The target is stage V sporulation protein S, a small bacterial protein. The binder, an antibody Fv, meets it at a site made up of a helical face, a strand near the N terminus and neighbouring loops.

Target sequence: MEVLRVASSSNPKSVAGAIAAVLEQDKQVELLAVGAGAVNQAVKSIAVTRGYVAPKGIELLTMIAFAKIEIDGNEKTAIKFLVEAR

Starting Fv: VH: EVQLVESGGGVVQPGRSLRLSCAASGFSLTFRALHWVRQAPGKGPEWVAVIHHDGNEKHSADSVKGRFTISRDNSFNTLYLQMNSLGPEDTAVYYCARFLWEDDVIILSSNGAFWGQGTLVTVSS VL: QSVLTQPPSVSGAPGQRVTISCTGSSSKIGEGYSVHWYQQLPGRAPKLLIFDNYRRPSGVPDRFSGSKSGTSASLAITGLQTEDEAYYYCQSYDRSEKRSVFGGGTKVTVL

Folding the sequences together gives this model.
């Protein structure tokens, strides 16, 4: 399972490129976002990815959950996006 | 399998131009940012330029801005670096690279980062 | 120059531990940043050794480890072996300049 960490500063096109690149070899990719800004960029990125994969007849399904992750020794609550190609 | 192969290096006089090529095989450039990184003799790597997957977003180091232009041709799976107004400070091995990240986004894969073997550019009188 | 700062060299005897620091401004290393490490053998291209601060790619021994605190990152090599003699470089993403930056490199010498 490939995991992408998305930041509030992340460019949605760049994240979408990364999602599409992972999905060329795997059926699943996980996005982790901490805070509202990063969540916004993750959602936008998934939306952009749909346009990248639609010509190949690929649909995206996304499950959203909470996750606990550690950043620099501190526990943070993240939103997890499990993106699956179908 | 996955390979990046640079070419086009050589010895040139100051003020001249060179065009470097990087041929990619074993993967598609379609969704990947690609980089040029150089390394002068006895020095650490210096990032030179990046071109993003759509070809519209490019950035270059201040030391080469206005002189070097990065470009890509996805139909030939090839990355380019046009180097103009070369000086002795541009002498280096030039690598093309595909990293495990896009900007500040990390692709957490054990097999995603590759460097070519490099092509030597020597600027000398 | 936008360069991460590393010591130019460190040394240790076989079996010992060495550490390499990598420091930068808050726009280059900070909370939530990812620092990567490369090993470069003589005459070879750099090879990924550690990514995202502490993660090891497949095939990298667990005697290599990474960490980050504040504006500083560290690579540790335990159980030092003669094949570890190489140059080591750190890399990060400068969020202010929106570009990759590298350290100047550290030569590890095995005594």
């Amino acid at each position: 399972m490939e995991v992408l960490r998305v930041a509030s500063s992340s460019n949605p096109k760049s994240v979408a490129g990364a999602i599409a690149a992972v999905l060329e070899q795997d059926k699943q990719v996980e996005l982790l976002a901490v805070g509202a800004g990063a969540v916004n960029q993750a959602v936008k990125s998934i939306a952009v990815t749909r346009g990248y994969v639609a010509p190949k007849g690929i649909e995206l399904l996304t499950m959203i959950a909470f996750a606990k992750i550690e950043i620099d020794g501190n526990e943070k609550t993240a939103i997890k996006f499990l993106v699956e190609a179908r | 399998e996955v390979q990046l192969v640079e070419s086009g290096g050589g010895v040139v006089q100051p003020g001249r131009s060179l065009r470097l090529s990087c041929a990619a095989s074993g993967f598609s450039l379609t969704f990947r940012a690609l980089h040029w990184v150089r390394q002068a003799p006895g020095k650490g790597p210096e990032w030179v330029a990046v071109i993003h997957h759509d070809g519209n977003e490019k950035h270059s180091a201040d030391s080469v801005k206005g002189r070097f232009t990065i470009s890509r041709d996805n139909s030939f799976n090839t990355l380019y670096l046009q180097m103009n107004s070369l000086g002795p400070e541009d002498t280096a091995v030039y690598y093309c690279a595909r990293f495990l990240w896009e900007d500040d986004v990390i692709i957490l894969s054990s097999n995603g980062a590759f460097w070519g073997q490099g092509t030597l550019v020597t600027v000398s009188s | 120059q936008s360069v991460l700062t590393q010591p130019p060299s460190v040394s240790g005897a076989p079996g010992q531990r060495v550490t390499i620091s990598c420091t930068g401004s808050s726009s280059k290393i900070g909370e939530g940043y990812s620092v990567h490490w490369y090993q470069q053998l003589p005459g070879r291209a750099p090879k990924l050794l550690i990514f995202d601060n502490y993660r090891r790619p497949s095939g990298v021994p667990d005697r290599f480890s990474g960490s980050k605190s504040g504006t500083s990152a560290s690579l540790a090599i335990t159980g030092l072996q003669t094949e570890d003699e190489a140059y080591y470089y750190c890399q990060s993403y400068d969020r202010s300049e929106k570009r990759s930056v590298f350290g100047g490199g550290t030569k590890v010498t095995v005594l």

All structures and binding effects described here are predicted by computation, and none is measured. Heavy- and light-chain residues carry the prefixes H: and L:, target residues carry none, and numbering is sequential along each chain. At the outset, H:F31 and H:H53 rest on the helices, CDR-H3 reaches from S14 to E2, and the light chain forms salt bridges with R5, D72 and K76. Each round modifies the best design so far, called the parent.

Following H:F31Y and H:I106L in the first round, the Fv is predicted to bind more strongly. The tyrosine covers the same patch as the phenylalanine: G17, A20, A21, E24 and Y52. Whereas H:I106 only grazes the target strand, the leucine lies against R5 and forms a backbone-to-backbone hydrogen bond with it. Better strand pairing is a plausible cause, although neither substitution is tested alone. Both are carried forward.

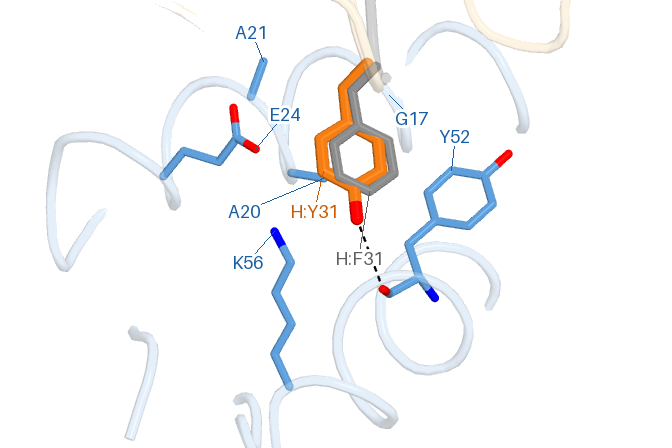
H:F31Y, with the old side chain in gray, the new one in orange, and target residues G17, A20, A21, E24, Y52 and K56 in blue. In every panel, a dashed line is a polar contact in that particular model; only those that persist from model to model count as bonds in the text.

With H:I107M in place, the binder roughly matches the parent in predicted binding. Methionine keeps the isoleucine's contact with L4 and also reaches E2, to no evident benefit. The parent is retained.

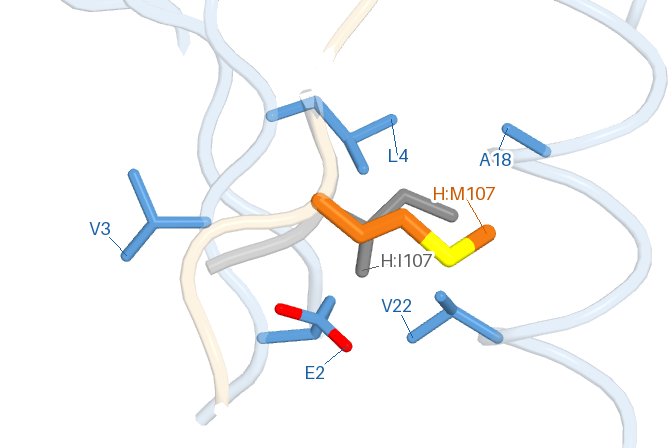
H:I107M beside target residues E2, V3, L4, A18 and V22.

In the case of H:Y31V, computed binding gets far worse. The aromatic ring spans the helical face from G17 to Y52, but valine reaches only A21, and CDR-H3 also loses contacts with S10 and S14. The small residues G17, A20 and A21 probably form a shallow surface that needs a broad side chain to cover it. Tyrosine stays.

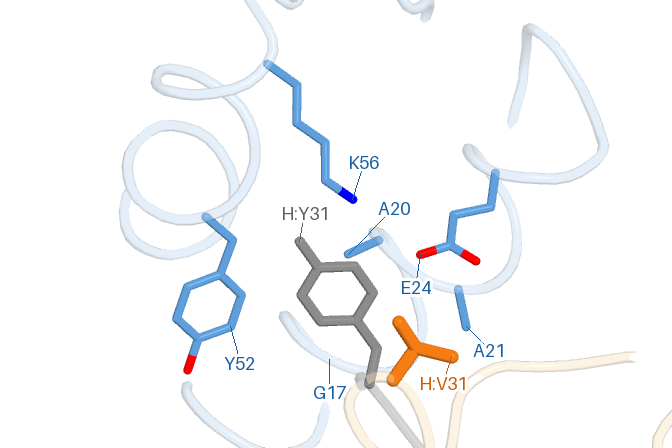
H:Y31V with target residues G17, A20, A21, E24 and Y52.

In models of the complex, the variant carrying H:G55E and L:Y33R binds more favorably than the parent. Neither new side chain has a persistent target contact, and the light touch of L:Y33 on D72 is gone. Nearby, H:H53 gains a hydrogen bond to the K13 backbone. The benefit may therefore be indirect, and it cannot be assigned to either substitution. The pair enters the parent.

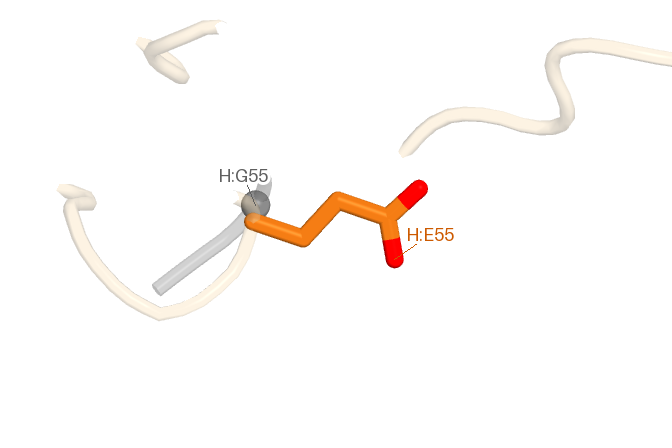
H:G55E, with no target residue close enough to be drawn.

Following H:D103P and H:L106Y, the Fv is expected to bind much more weakly. Tyrosine preserves the leucine's interactions with R5, but proline gives up the aspartate's packing against S14. H:D104 shifts from its hydrogen bond with S9 to one with S14, H:V105 leaves V15, and the L:E31 salt bridge to K76 breaks. Proline's constrained backbone may distort the loop, though the tyrosine could contribute. Neither is kept.

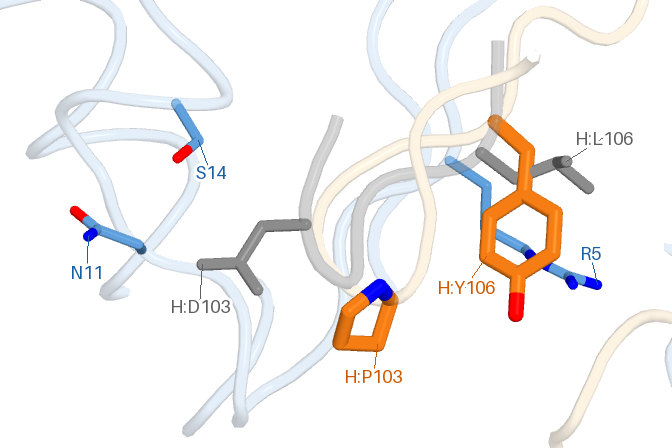
H:L106Y and H:D103P with target residues R5, N11 and S14.

With H:E102R and H:V105Y in place, the modelled binder falls far short of the parent. Both residues gain contacts: arginine hydrogen-bonds to S14, and tyrosine spreads from V15 onto S14 and A18. However, the H:D104 hydrogen bond to S9 disappears, as do the light-chain salt bridges to D72 and K76. The added bulk seems to be accommodated at the expense of the wider interface, and the pair is discarded.

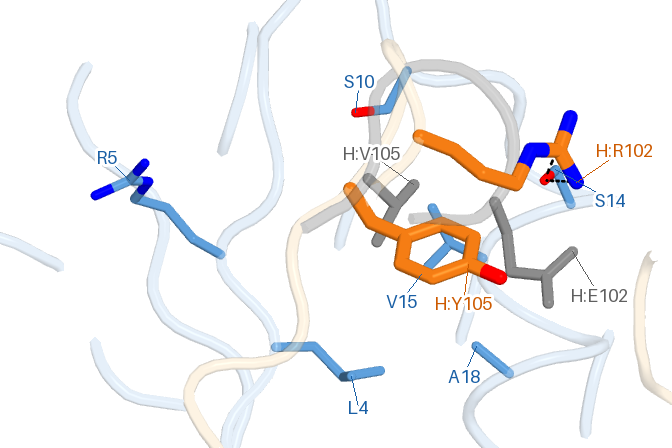
H:V105Y and H:E102R with target residues including S10, S14, V15 and A18.

When it comes to H:L108T with L:E31A, predicted binding gets worse. Threonine maintains the backbone pairing with V3 but trades the leucine's nonpolar packing for another hydrogen bond. Alanine relieves a like-charge approach to D72 while forfeiting the salt bridge to K76. Either loss could be responsible, and a new hydrogen bond from H:Y31 to K56 does not compensate. The parent stands.

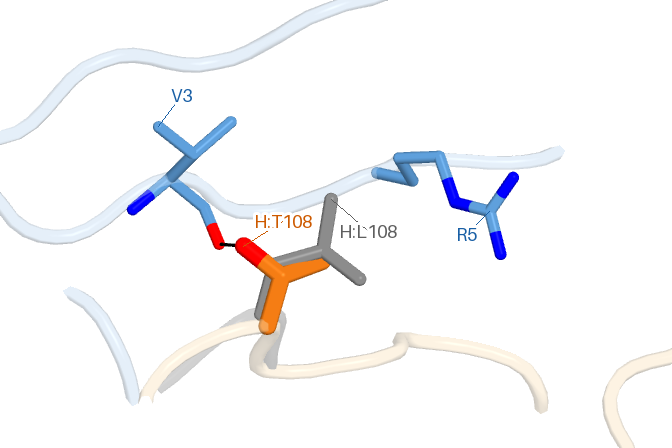
H:L108T beside target residues V3 and R5.

In the computed complex, the variant combining H:D104G and H:L108T binds less favorably than the parent and is set aside. Glycine keeps the backbone hydrogen bond to S10 but loses the aspartate's contacts with S9, while threonine again fails to pack against V3. Suspicion falls on H:L108T, which this round shares with the previous one, although its effect is not isolated.

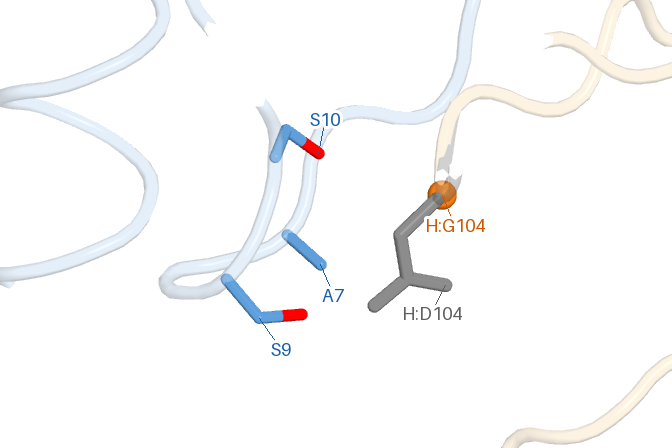
H:D104G beside target residues A7, S9 and S10.

Following H:W101E, the Fv is predicted to bind more strongly, and this variant becomes the parent. Neither tryptophan nor glutamate touches the target consistently, so direct contacts do not explain the gain. H:D103 acquires a backbone-to-backbone hydrogen bond with N11, which suggests that CDR-H3 settles differently. The improvement comes despite the loss of the salt bridge between L:E31 and K76.

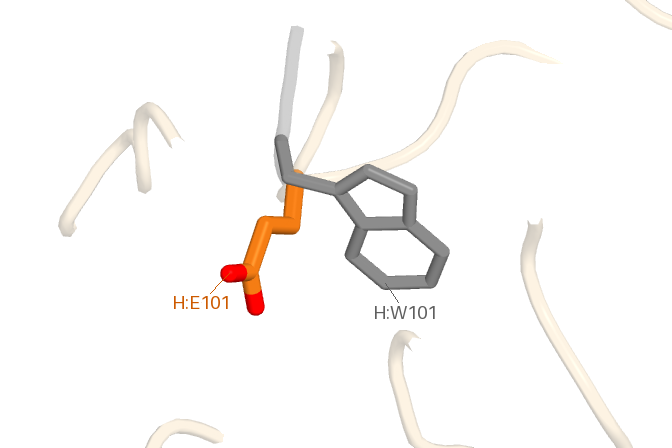
H:W101E, with no target residue near enough to show.

With H:L108G and H:S109G in place, the binder is predicted to underperform the parent by a wide margin. The leucine's backbone pairing and packing with V3 vanish, along with the serine's hydrogen bond to E2. Consecutive glycines remove the side chains and add flexibility, which probably lets this end of CDR-H3 peel away from the strand. Both original residues remain.

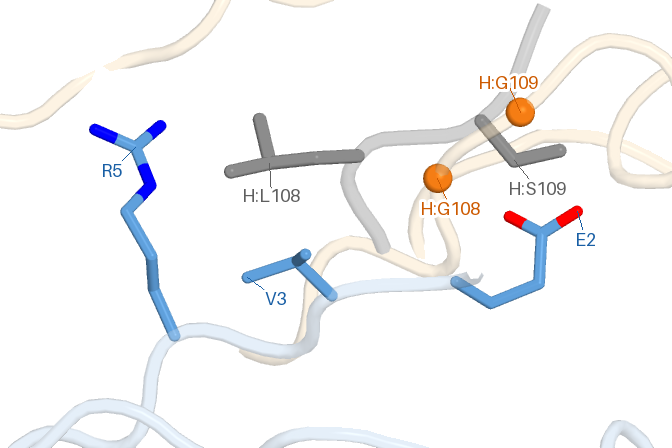
H:L108G and H:S109G with target residues E2, V3 and R5.

As for H:D104G on its own, computed binding gets better, and the substitution is carried forward. Of the aspartate's contacts with S9 and S10, only the backbone hydrogen bond to S10 survives. Glycine may ease a tight turn or avoid the cost of partly burying a charge. The result strengthens the case against H:L108T in the earlier pairing, although the parent has since acquired H:W101E.

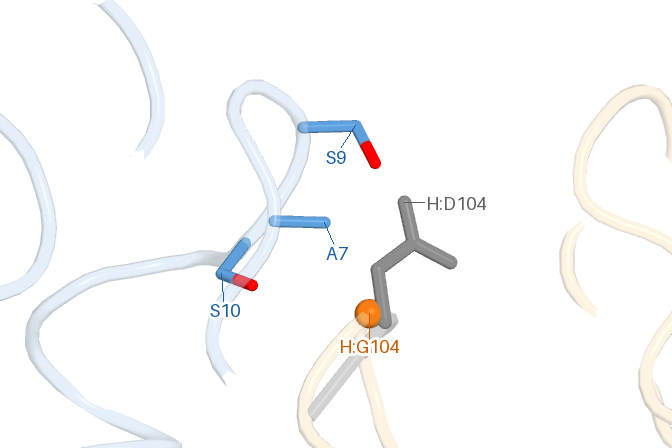
H:D104G with target loop residues A7, S9 and S10.

In models of the complex, the variant with H:S28N and H:G104Y binds far less favorably than the parent. Asparagine settles against E24, which serine only brushes, and tyrosine adds packing against S9 and S10. Yet H:Y31 loses its hydrogen bond to the Y52 backbone, and H:D103 its backbone pairing with N11. The larger residues may displace their neighbours, and neither is adopted.

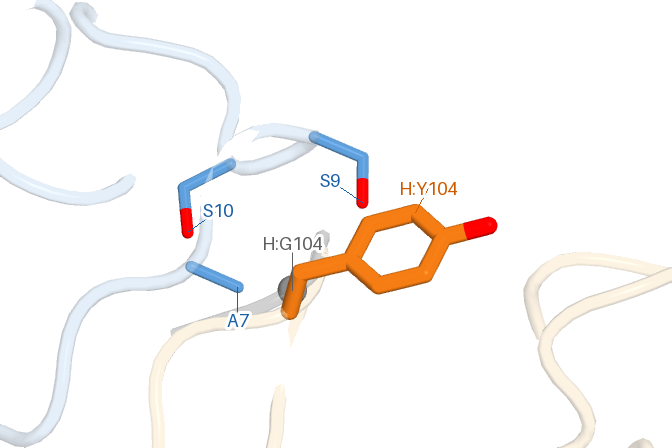
H:G104Y beside target residues A7, S9 and S10.

Following L:S34A and L:N53D, the Fv is expected to bind about as strongly as before. Alanine, like serine, only skims R5. The aspartate brings a negative charge close to D72 without an evident net penalty, perhaps because this edge of the interface is loosely engaged. The parent is unchanged.

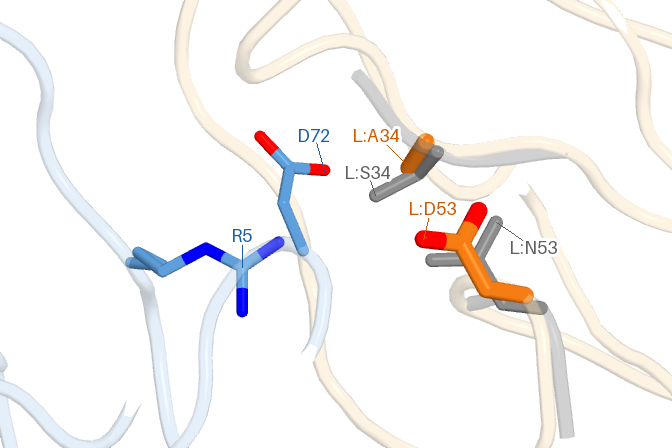
L:N53D and L:S34A with target residues R5 and D72.

With H:I107M introduced into the current parent, predicted binding is again about level. Both side chains rest against L4, which suggests that either nonpolar residue serves here. Isoleucine is retained.

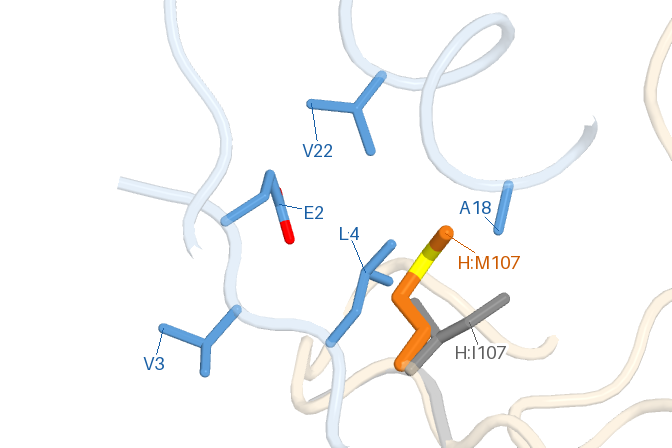
H:I107M among target residues E2, V3, L4, A18 and V22.

For H:G104K together with L:E31D, modelled binding gets far worse. Lysine adds packing against S9, but H:D103 loses both its packing and its backbone pairing with N11. The light-chain aspartate, meanwhile, puts a like charge near D72, which the glutamate scarcely contacts. Loop crowding and repulsion could both contribute, and the pair is rejected.

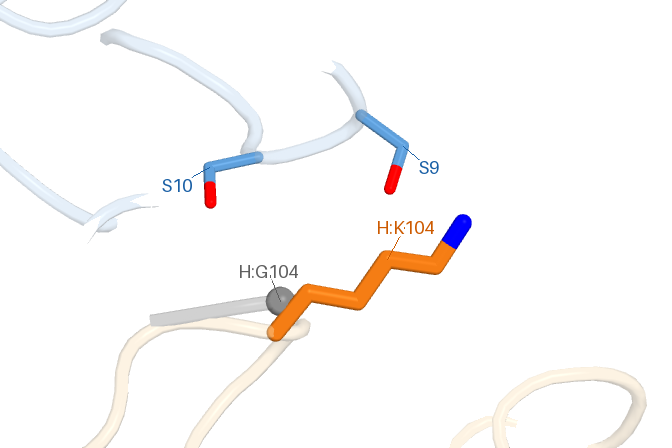
H:G104K beside target residues S9 and S10.

In the computed complex, the variant carrying H:Y31M and H:G104R binds far less favorably than the parent and is not kept. Methionine still covers G17, A20 and A21 but loses E24 and Y52. Arginine hydrogen-bonds to S9 and lies against S9 and S10, yet the backbone pairing of H:D103 with N11 breaks once more. That loss accompanies tyrosine, lysine and arginine alike, implying that bulk here disturbs the loop, although each comes with a second substitution.

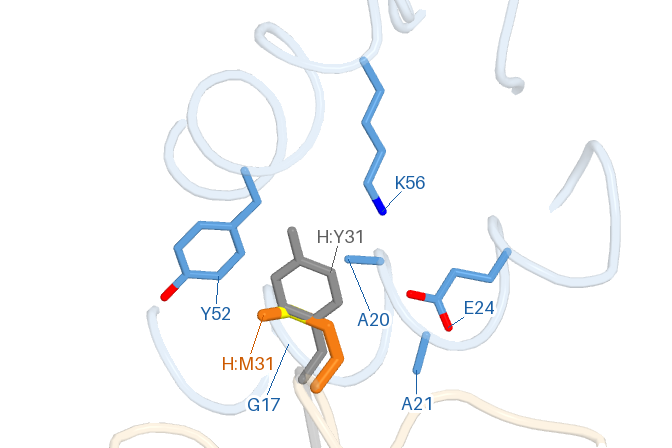
H:Y31M with target residues G17, A20, A21, E24 and Y52.

The best design overall is that of the eleventh round, carrying H:F31Y, H:G55E, H:W101E, H:D104G, H:I106L and L:Y33R. It is predicted to bind far better than the starting Fv, and its interface is modelled with confidence.

Final Fv: VH: EVQLVESGGGVVQPGRSLRLSCAASGFSLTYRALHWVRQAPGKGPEWVAVIHHDENEKHSADSVKGRFTISRDNSFNTLYLQMNSLGPEDTAVYYCARFLEEDGVLILSSNGAFWGQGTLVTVSS VL: QSVLTQPPSVSGAPGQRVTISCTGSSSKIGEGRSVHWYQQLPGRAPKLLIFDNYRRPSGVPDRFSGSKSGTSASLAITGLQTEDEAYYYCQSYDRSEKRSVFGGGTKVTVL

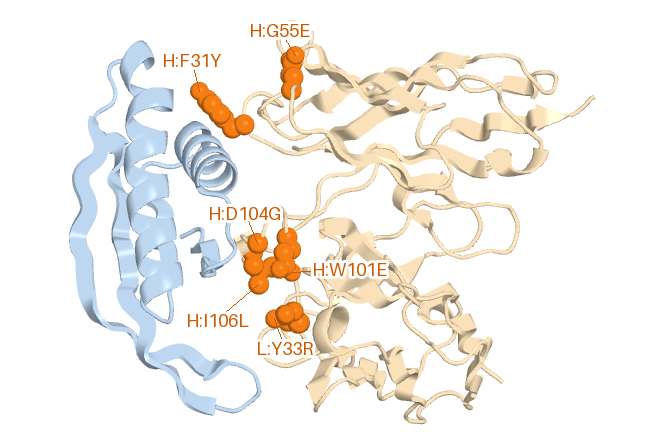
The whole final complex, with the target in pale blue, the binder in pale orange and the side chains that differ from the start as orange spheres.

Against this target, the predictions favor a binder that covers the helical face while pairing with the N-terminal strand. The helices call for a broad aromatic ring such as H:Y31, supported by H:H53 against Y52 and the acidic H:D54 opposite K13. The strand is best served by the nonpolar run of H:L106, H:I107 (or methionine) and H:L108, with backbone hydrogen bonds to R5 and V3, followed by the H:S109 hydroxyl at E2. Between these regions, the preferred loop is compact, with H:D103 engaging N11 and S14, H:G104 beside S10, and H:V105 against V15. L:D52 and L:K68 supply charges complementary to R5 and D72, and residues outside direct contact, such as H:E101, can also matter. The predictions disfavor losing the ring of H:Y31 and, on the evidence of paired substitutions, placing proline or bulky residues at the loop tip or replacing H:L108 with threonine or glycine. Extra side-chain contacts appear to be worth little when they cost the hydrogen bonds around them.